Nanobody mutations against a bacterial MmcQ/YjbR protein

The target is an MmcQ/YjbR family DNA-binding protein from Vibrionaceae. Its site is mostly helical, mixing aromatic and aliphatic side chains with several acidic ones.

Target sequence: MCDEESRVIRNEYIDYLLAKPCCEDSFPFGPEAHVFKVFNKMFALIGYRNEQLSITLKAAPEDVTFLTEEFTSIERGYHMNKKHWITITPSSDITVSMIEAWIDDSYSLVTSKLTKLEKSQIKK

Starting nanobody: ELQLVESGGGLVQAGGSLTVSCAASGFLSLFRVMGWSRQAPGKERELVAMIRSGGSTEYADTVEGRFTISRDNAKNTLYLQMNSLKPEDTAMYYCVASFGFMAGFDLESFKYWGQGTQVTVSG

Predicted complex (target, then binder):
Amino acid sequence: MCDEESRVIRNEYIDYLLAKPCCEDSFPFGPEAHVFKVFNKMFALIGYRNEQLSITLKAAPEDVTFLTEEFTSIERGYHMNKKHWITITPSSDITVSMIEAWIDDSYSLVTSKLTKLEKSQIKK
Amino acid sequence: ELQLVESGGGLVQAGGSLTVSCAASGFLSLFRVMGWSRQAPGKERELVAMIRSGGSTEYADTVEGRFTISRDNAKNTLYLQMNSLKPEDTAMYYCVASFGFMAGFDLESFKYWGQGTQVTVSG
């Protein structure tokens, strides 16, 4: 039950991430650390901590503070700059729609700092 | 499940005032940005007002000075106070919301929509 449900949920997030324009994925730290980049800048990581699915996303420092204070299942980024990253362990108080919105925010934050040429290739 | 339900619409004479409200099913404090959009007959939808969780507000030029958006997280309710109403304000008014923090003053940022409440301003 939990393993099958976790696989379905993970695959939905992977599909959502891969649909972002110019997204490229890789496994630079082995099969349990799935990294998503846009123009070589990471905006998401899907992994496992203690056999639980984890999703690591970039956020502005004030949003990191808000999310980590509001949700016990959200921590400051593991092995990442703790001011700019969160790690989410999906739980019953966090919906798919919330995570997708925070994925969108992470992607937008990273792409906002791209060059004009790079941004022009993302336009849709 | 997230639900946004508008109420308070109705018929009002030009120059009058009306408050519309939007109730959220237990998630209002988690929406980082909320707002009101409207669609007049034969027109495209437009964003009218928005409010961020920190309290900052923005308004369309056509309503600035006449409309006031506010939110009460304790009551899980978003409000739009509409004063000095004109026949041009006649529209279906929709509560809109986003969990995201990057929402701008543009309609594409809002992915959660209520069913709407009708406001009709008679001249």

Numbering runs sequentially along each chain, without an antibody scheme. Every structure and every effect on binding described here comes from computation, not from experiment. Each mutant is made from the current lead and compared with it, beginning with the starting nanobody.

Problem: Does the R32->T mutant still hold onto the target as well as before?

Solution: No, it is predicted to hold on far less well. In CDR1, R32 forms a salt bridge with target D63 and rests against target F66. Threonine is short and uncharged, so it probably supplies neither contact, though the mutant cannot be placed reliably.

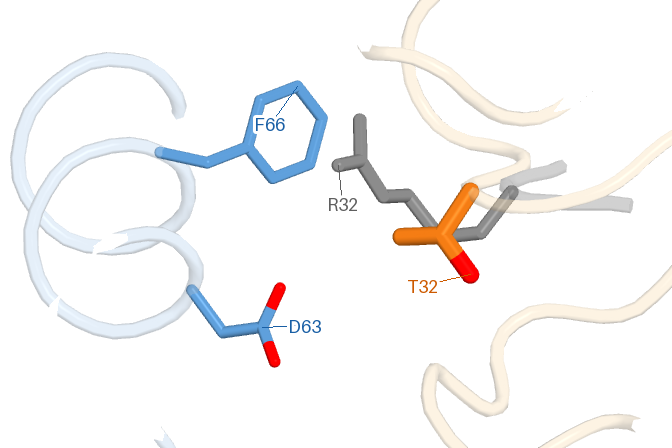
R32->T beside target D63 and F66, with the old side chain gray, the new one orange and target residues blue. Each close-up shows one of several predicted models, with close polar atoms joined by dashes; the discussion ignores those that don't recur across predictions.

Problem: Does V33->A reduce the binder's affinity for the target?

Solution: No, predicted affinity increases, and this mutant becomes the current lead. Neither side chain at this CDR1 position touches the target steadily, so direct contacts do not explain the gain. The smaller alanine may let the loop settle differently.

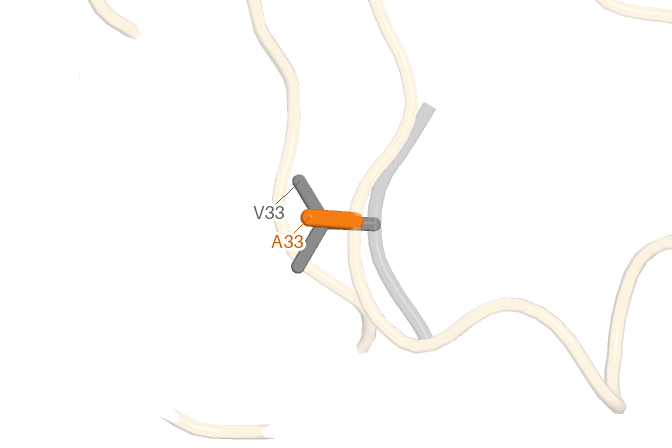
V33->A, with no target residue close enough to draw.

Problem: Does R32->Y impair binding to the target?

Solution: Yes, modelled binding is severely impaired. In the current lead, R32 lies against target F66 without its earlier salt bridge. Tyrosine could in principle stack there, yet no dependable complex emerges, suggesting that arginine's flexibility or charge matters.

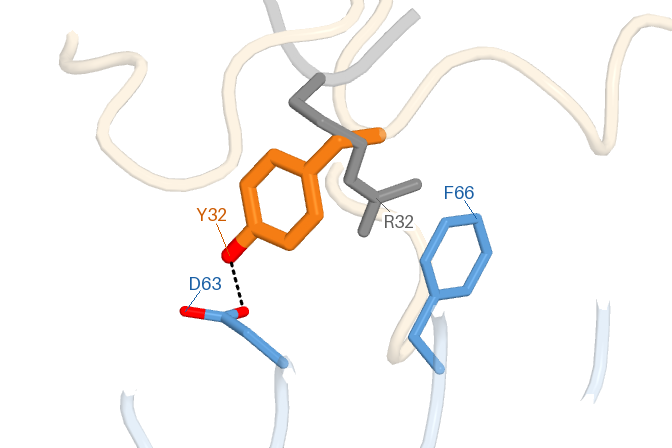
R32->Y with target D63 and F66.

Problem: Would you expect L30->N to loosen the binder's hold?

Solution: Yes, the predicted hold loosens greatly. L30 in CDR1 leans on target E70, whereas the mutant finds no clear seat. Asparagine is similar in size but polar, and probably suits this spot near target F71 poorly.

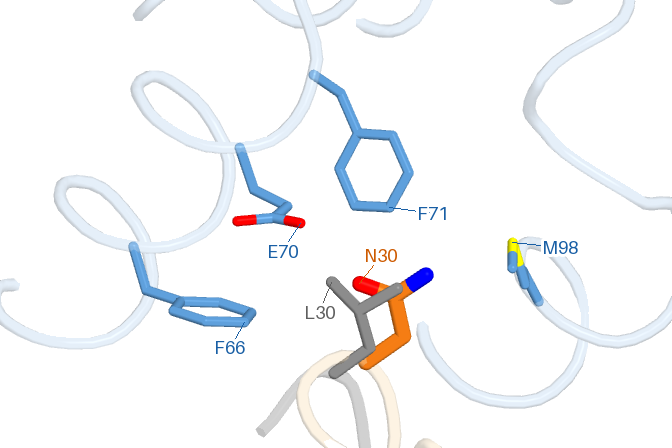
L30->N with target F66, E70, F71 and M98.

Problem: How would binding shift if the binder took on S29->Y + R32->I?

Solution: It is predicted to weaken sharply. Both CDR1 residues meet target F66, S29 only glancingly and R32 more fully, and the mutant's placement is uncertain. Losing arginine is a plausible cause, given the earlier substitutions there, but the bulky tyrosine may contribute.

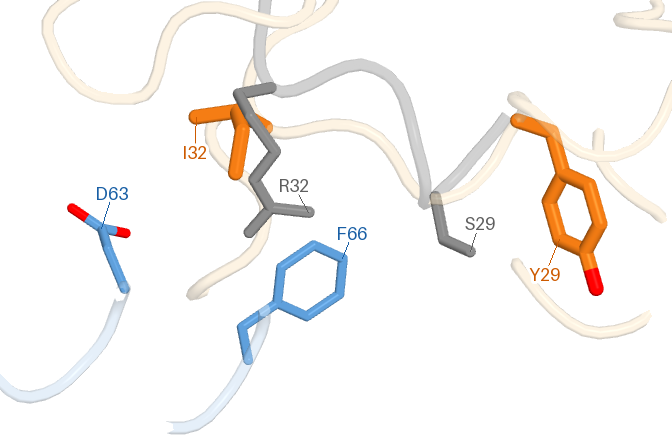
S29->Y + R32->I with target D63 and F66.

Problem: Is it true that R32->I + K111->Q would leave binding unaffected?

Solution: No, computed binding drops steeply, leaving no trustworthy arrangement to inspect. Beforehand, R32 contacts target F66, while K111 in CDR3 grazes target Y16 and D104. Removing both positive charges may be costly against an acidic site, although the mutations cannot be judged separately.

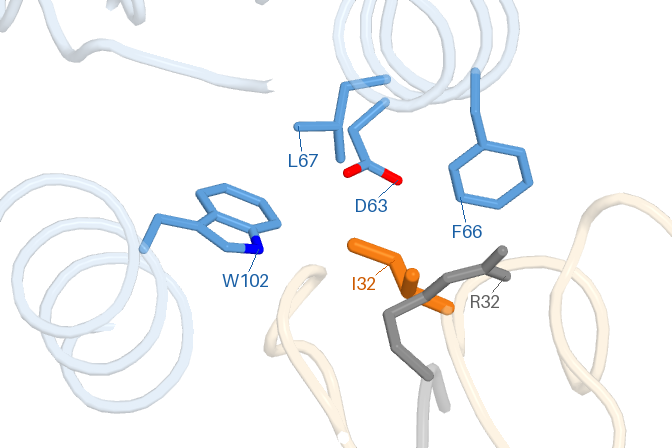
R32->I with target D63, F66, L67 and W102.

Problem: Does the F101->Y mutant hold onto the target as well as the current lead?

Solution: No, its modelled hold is much weaker. F101 in CDR3 nestles among target D63, F66, L67, W102 and D105, and its backbone hydrogen-bonds to that last residue. The mutant has no convincing fit, perhaps because this largely hydrophobic pocket cannot accommodate an added hydroxyl.

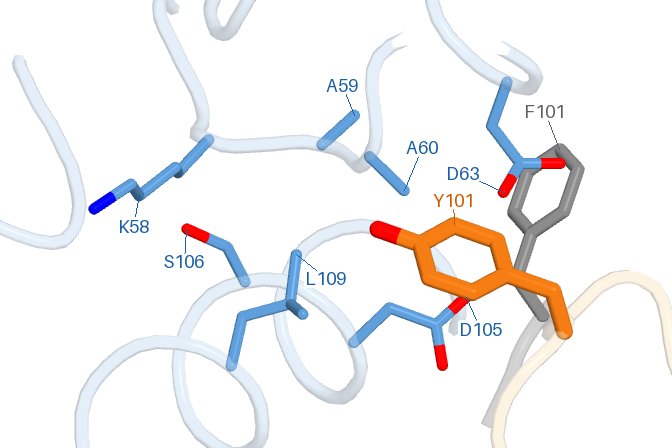
F101->Y with target K58, A59, A60, D63, D105, S106 and L109.

Problem: Does L30->P reduce affinity for the target?

Solution: Yes, predicted affinity falls a long way, and the binder's position becomes unclear. Proline may lack leucine's reach toward target E70, and it also constrains the CDR1 backbone. Together with the asparagine result, this suggests a need for a sizeable nonpolar side chain.

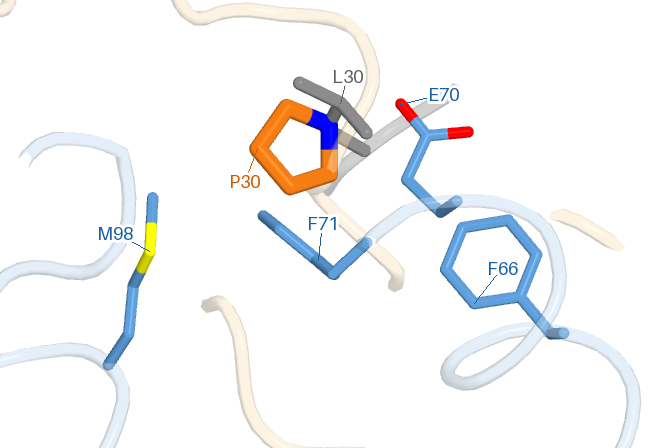
L30->P with target F66, E70, F71 and M98.

Problem: Does G100->S impair binding?

Solution: No, it improves predicted binding and joins V33->A in the current lead. G100 in CDR3 only brushes target A101 and D105, while serine hydrogen-bonds to that aspartate, a natural partner for a hydroxyl. The new bond apparently outweighs what is lost at target D105: packing by binder F101 and a backbone hydrogen bond from binder M102.

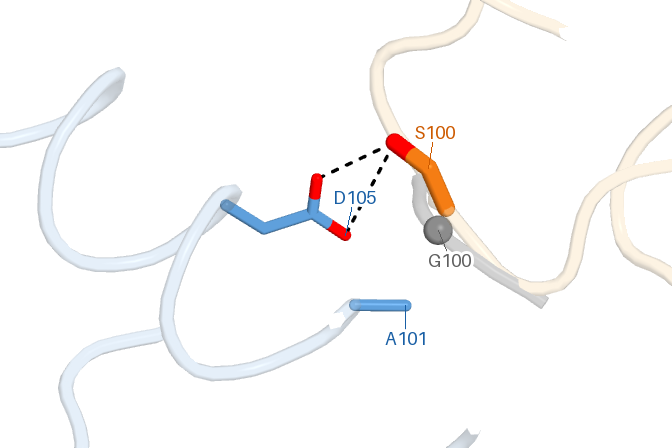
G100->S with target A101 and D105.

Problem: With S100 in place, would you expect F101->Y to loosen the hold?

Solution: Yes, the computed hold loosens drastically. F101 still sits against target D63, F66, L67 and W102, and the tyrosine mutant again cannot be positioned with confidence. The neighboring serine seems to make the pocket no more tolerant.

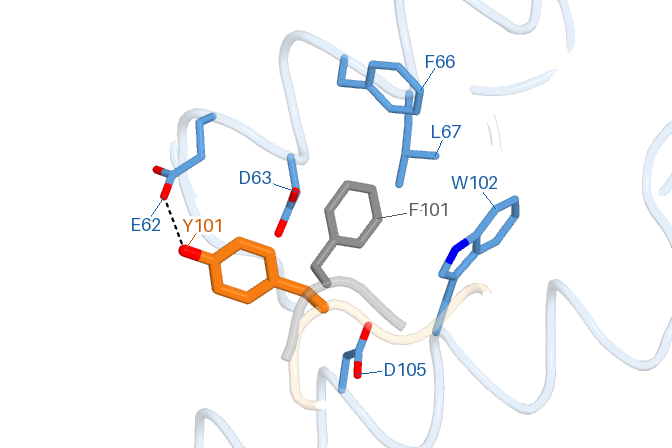
F101->Y with target E62, D63, F66, L67, W102 and D105.

Problem: How would binding shift with K111->R?

Solution: It is predicted to stay about the same, so the current lead keeps lysine. K111 now forms a salt bridge with target D104. Arginine retains it, adds another to target E100 and hydrogen-bonds to target Y16. These extra contacts bring no evident benefit, possibly because they cost as much in displaced water as they return.

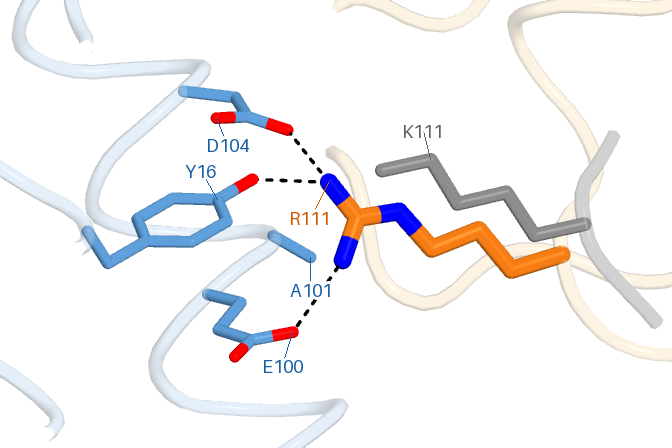
K111->R with target Y16, E100, A101 and D104.

Problem: Is it true that S53->A would leave binding unaffected?

Solution: No, modelled binding rises, and the mutation is carried forward. Neither residue at this CDR2 position makes a lasting target contact, and binder K111 even loses its salt bridge with target D104. The contacts do not account for the improvement.

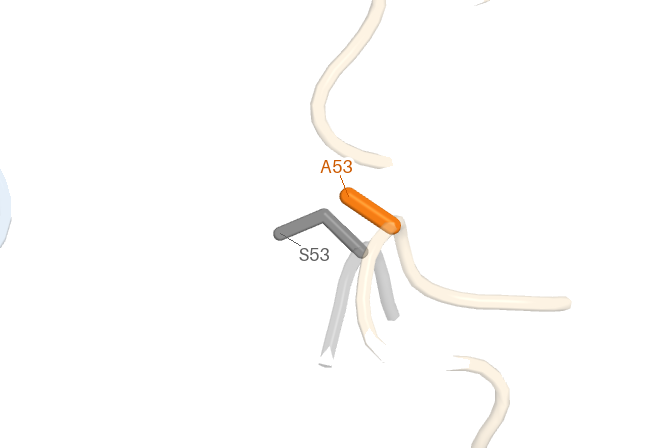
S53->A, with no target residue near enough to show.

Problem: Does the reverting mutant A33->V still hold on as well as before?

Solution: No, it is predicted to hold on far less well, so alanine stays. Once more, neither side chain steadily touches the target. The preference now appears in both directions, which points to an indirect effect, perhaps on loop shape.

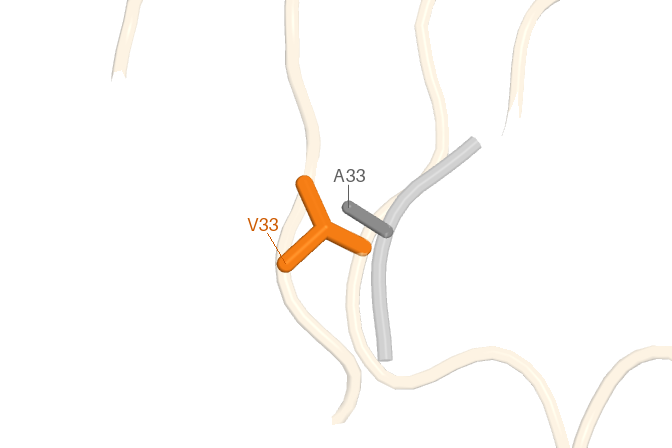
A33->V, with no target residue within drawing range.

Problem: With A53 also present, does F101->Y reduce affinity?

Solution: Yes, expected affinity decreases greatly. Phenylalanine retains its pocket and its backbone bond to target D105, while tyrosine yields no reliable complex. The same result in three backgrounds suggests that the hydroxyl itself is the difficulty.

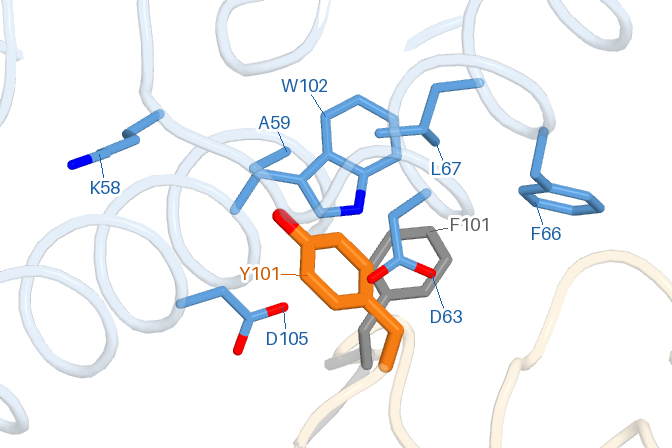
F101->Y with target K58, A59, D63, F66, L67, W102 and D105.

Problem: Does the reversion S100->G impair binding?

Solution: Yes, predicted binding is impaired, and serine stays. Glycine gives up the side-chain hydrogen bond to target D105 and merely skims it and target A101. Binder F101 and M102 recover their earlier contacts with that aspartate, but apparently these do not compensate.

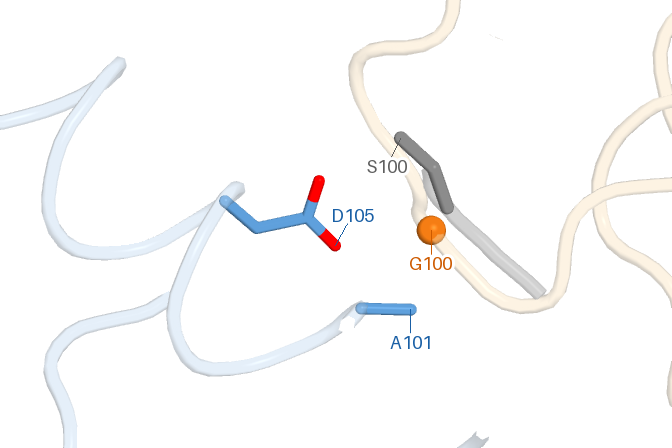
S100->G with target A101 and D105.

Problem: Would you expect L28->F + S29->R to loosen the binder's hold?

Solution: No, the predicted hold tightens, making this the current lead. In CDR1, position 29 trades a faint touch on target F66 for a salt bridge with target E70. Position 28 has no steady target contact before or after. Elsewhere, binder F27 settles against target T95 and M98, and binder K111 regains its bridge to target D104. The new charge pair is an appealing explanation, but neither mutation is tested alone.

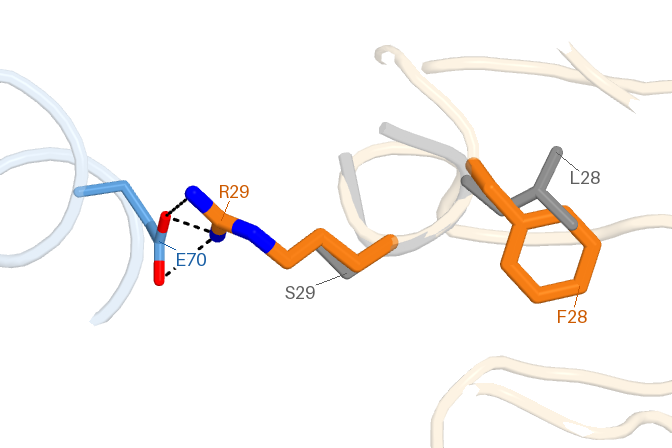
L28->F + S29->R with target E70.

The best design overall carries L28->F + S29->R + V33->A + S53->A + G100->S. It is predicted to bind far better than the starting nanobody, and its interface is modelled with confidence.

Final nanobody: ELQLVESGGGLVQAGGSLTVSCAASGFFRLFRAMGWSRQAPGKERELVAMIRAGGSTEYADTVEGRFTISRDNAKNTLYLQMNSLKPEDTAMYYCVASFSFMAGFDLESFKYWGQGTQVTVSG

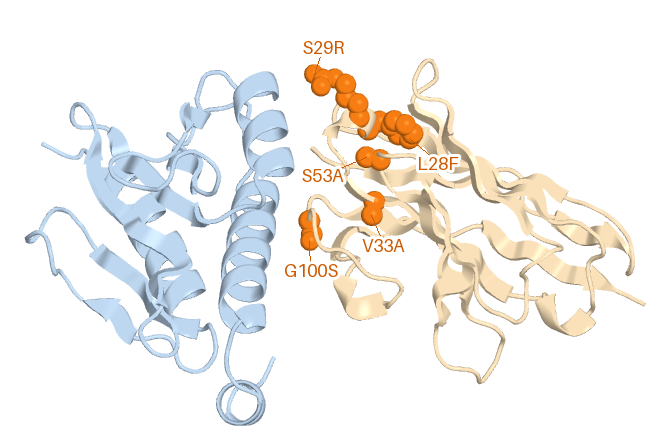
The whole final complex, with the target pale blue, the binder pale orange and side chains that differ from the start as orange spheres.

The predictions favor a binder anchored by CDR3, with phenylalanine at 101 among target D63, F66, L67 and W102, and serine at 100 offering a hydroxyl to target D105. In CDR1, they favor leucine at 30 against target E70 and F71, arginine at 32 against target F66, and the pair F28 and R29, whose arginine reaches target E70. Binder F27, F99, M102 and Y112 add packing, though no mutant tests them. At binder position 111, either lysine or arginine serves opposite target D104.

Away from direct contact, the predictions prefer alanine at binder positions 33 and 53. They argue against tyrosine at 101, asparagine or proline at 30, and giving up the arginine at 32.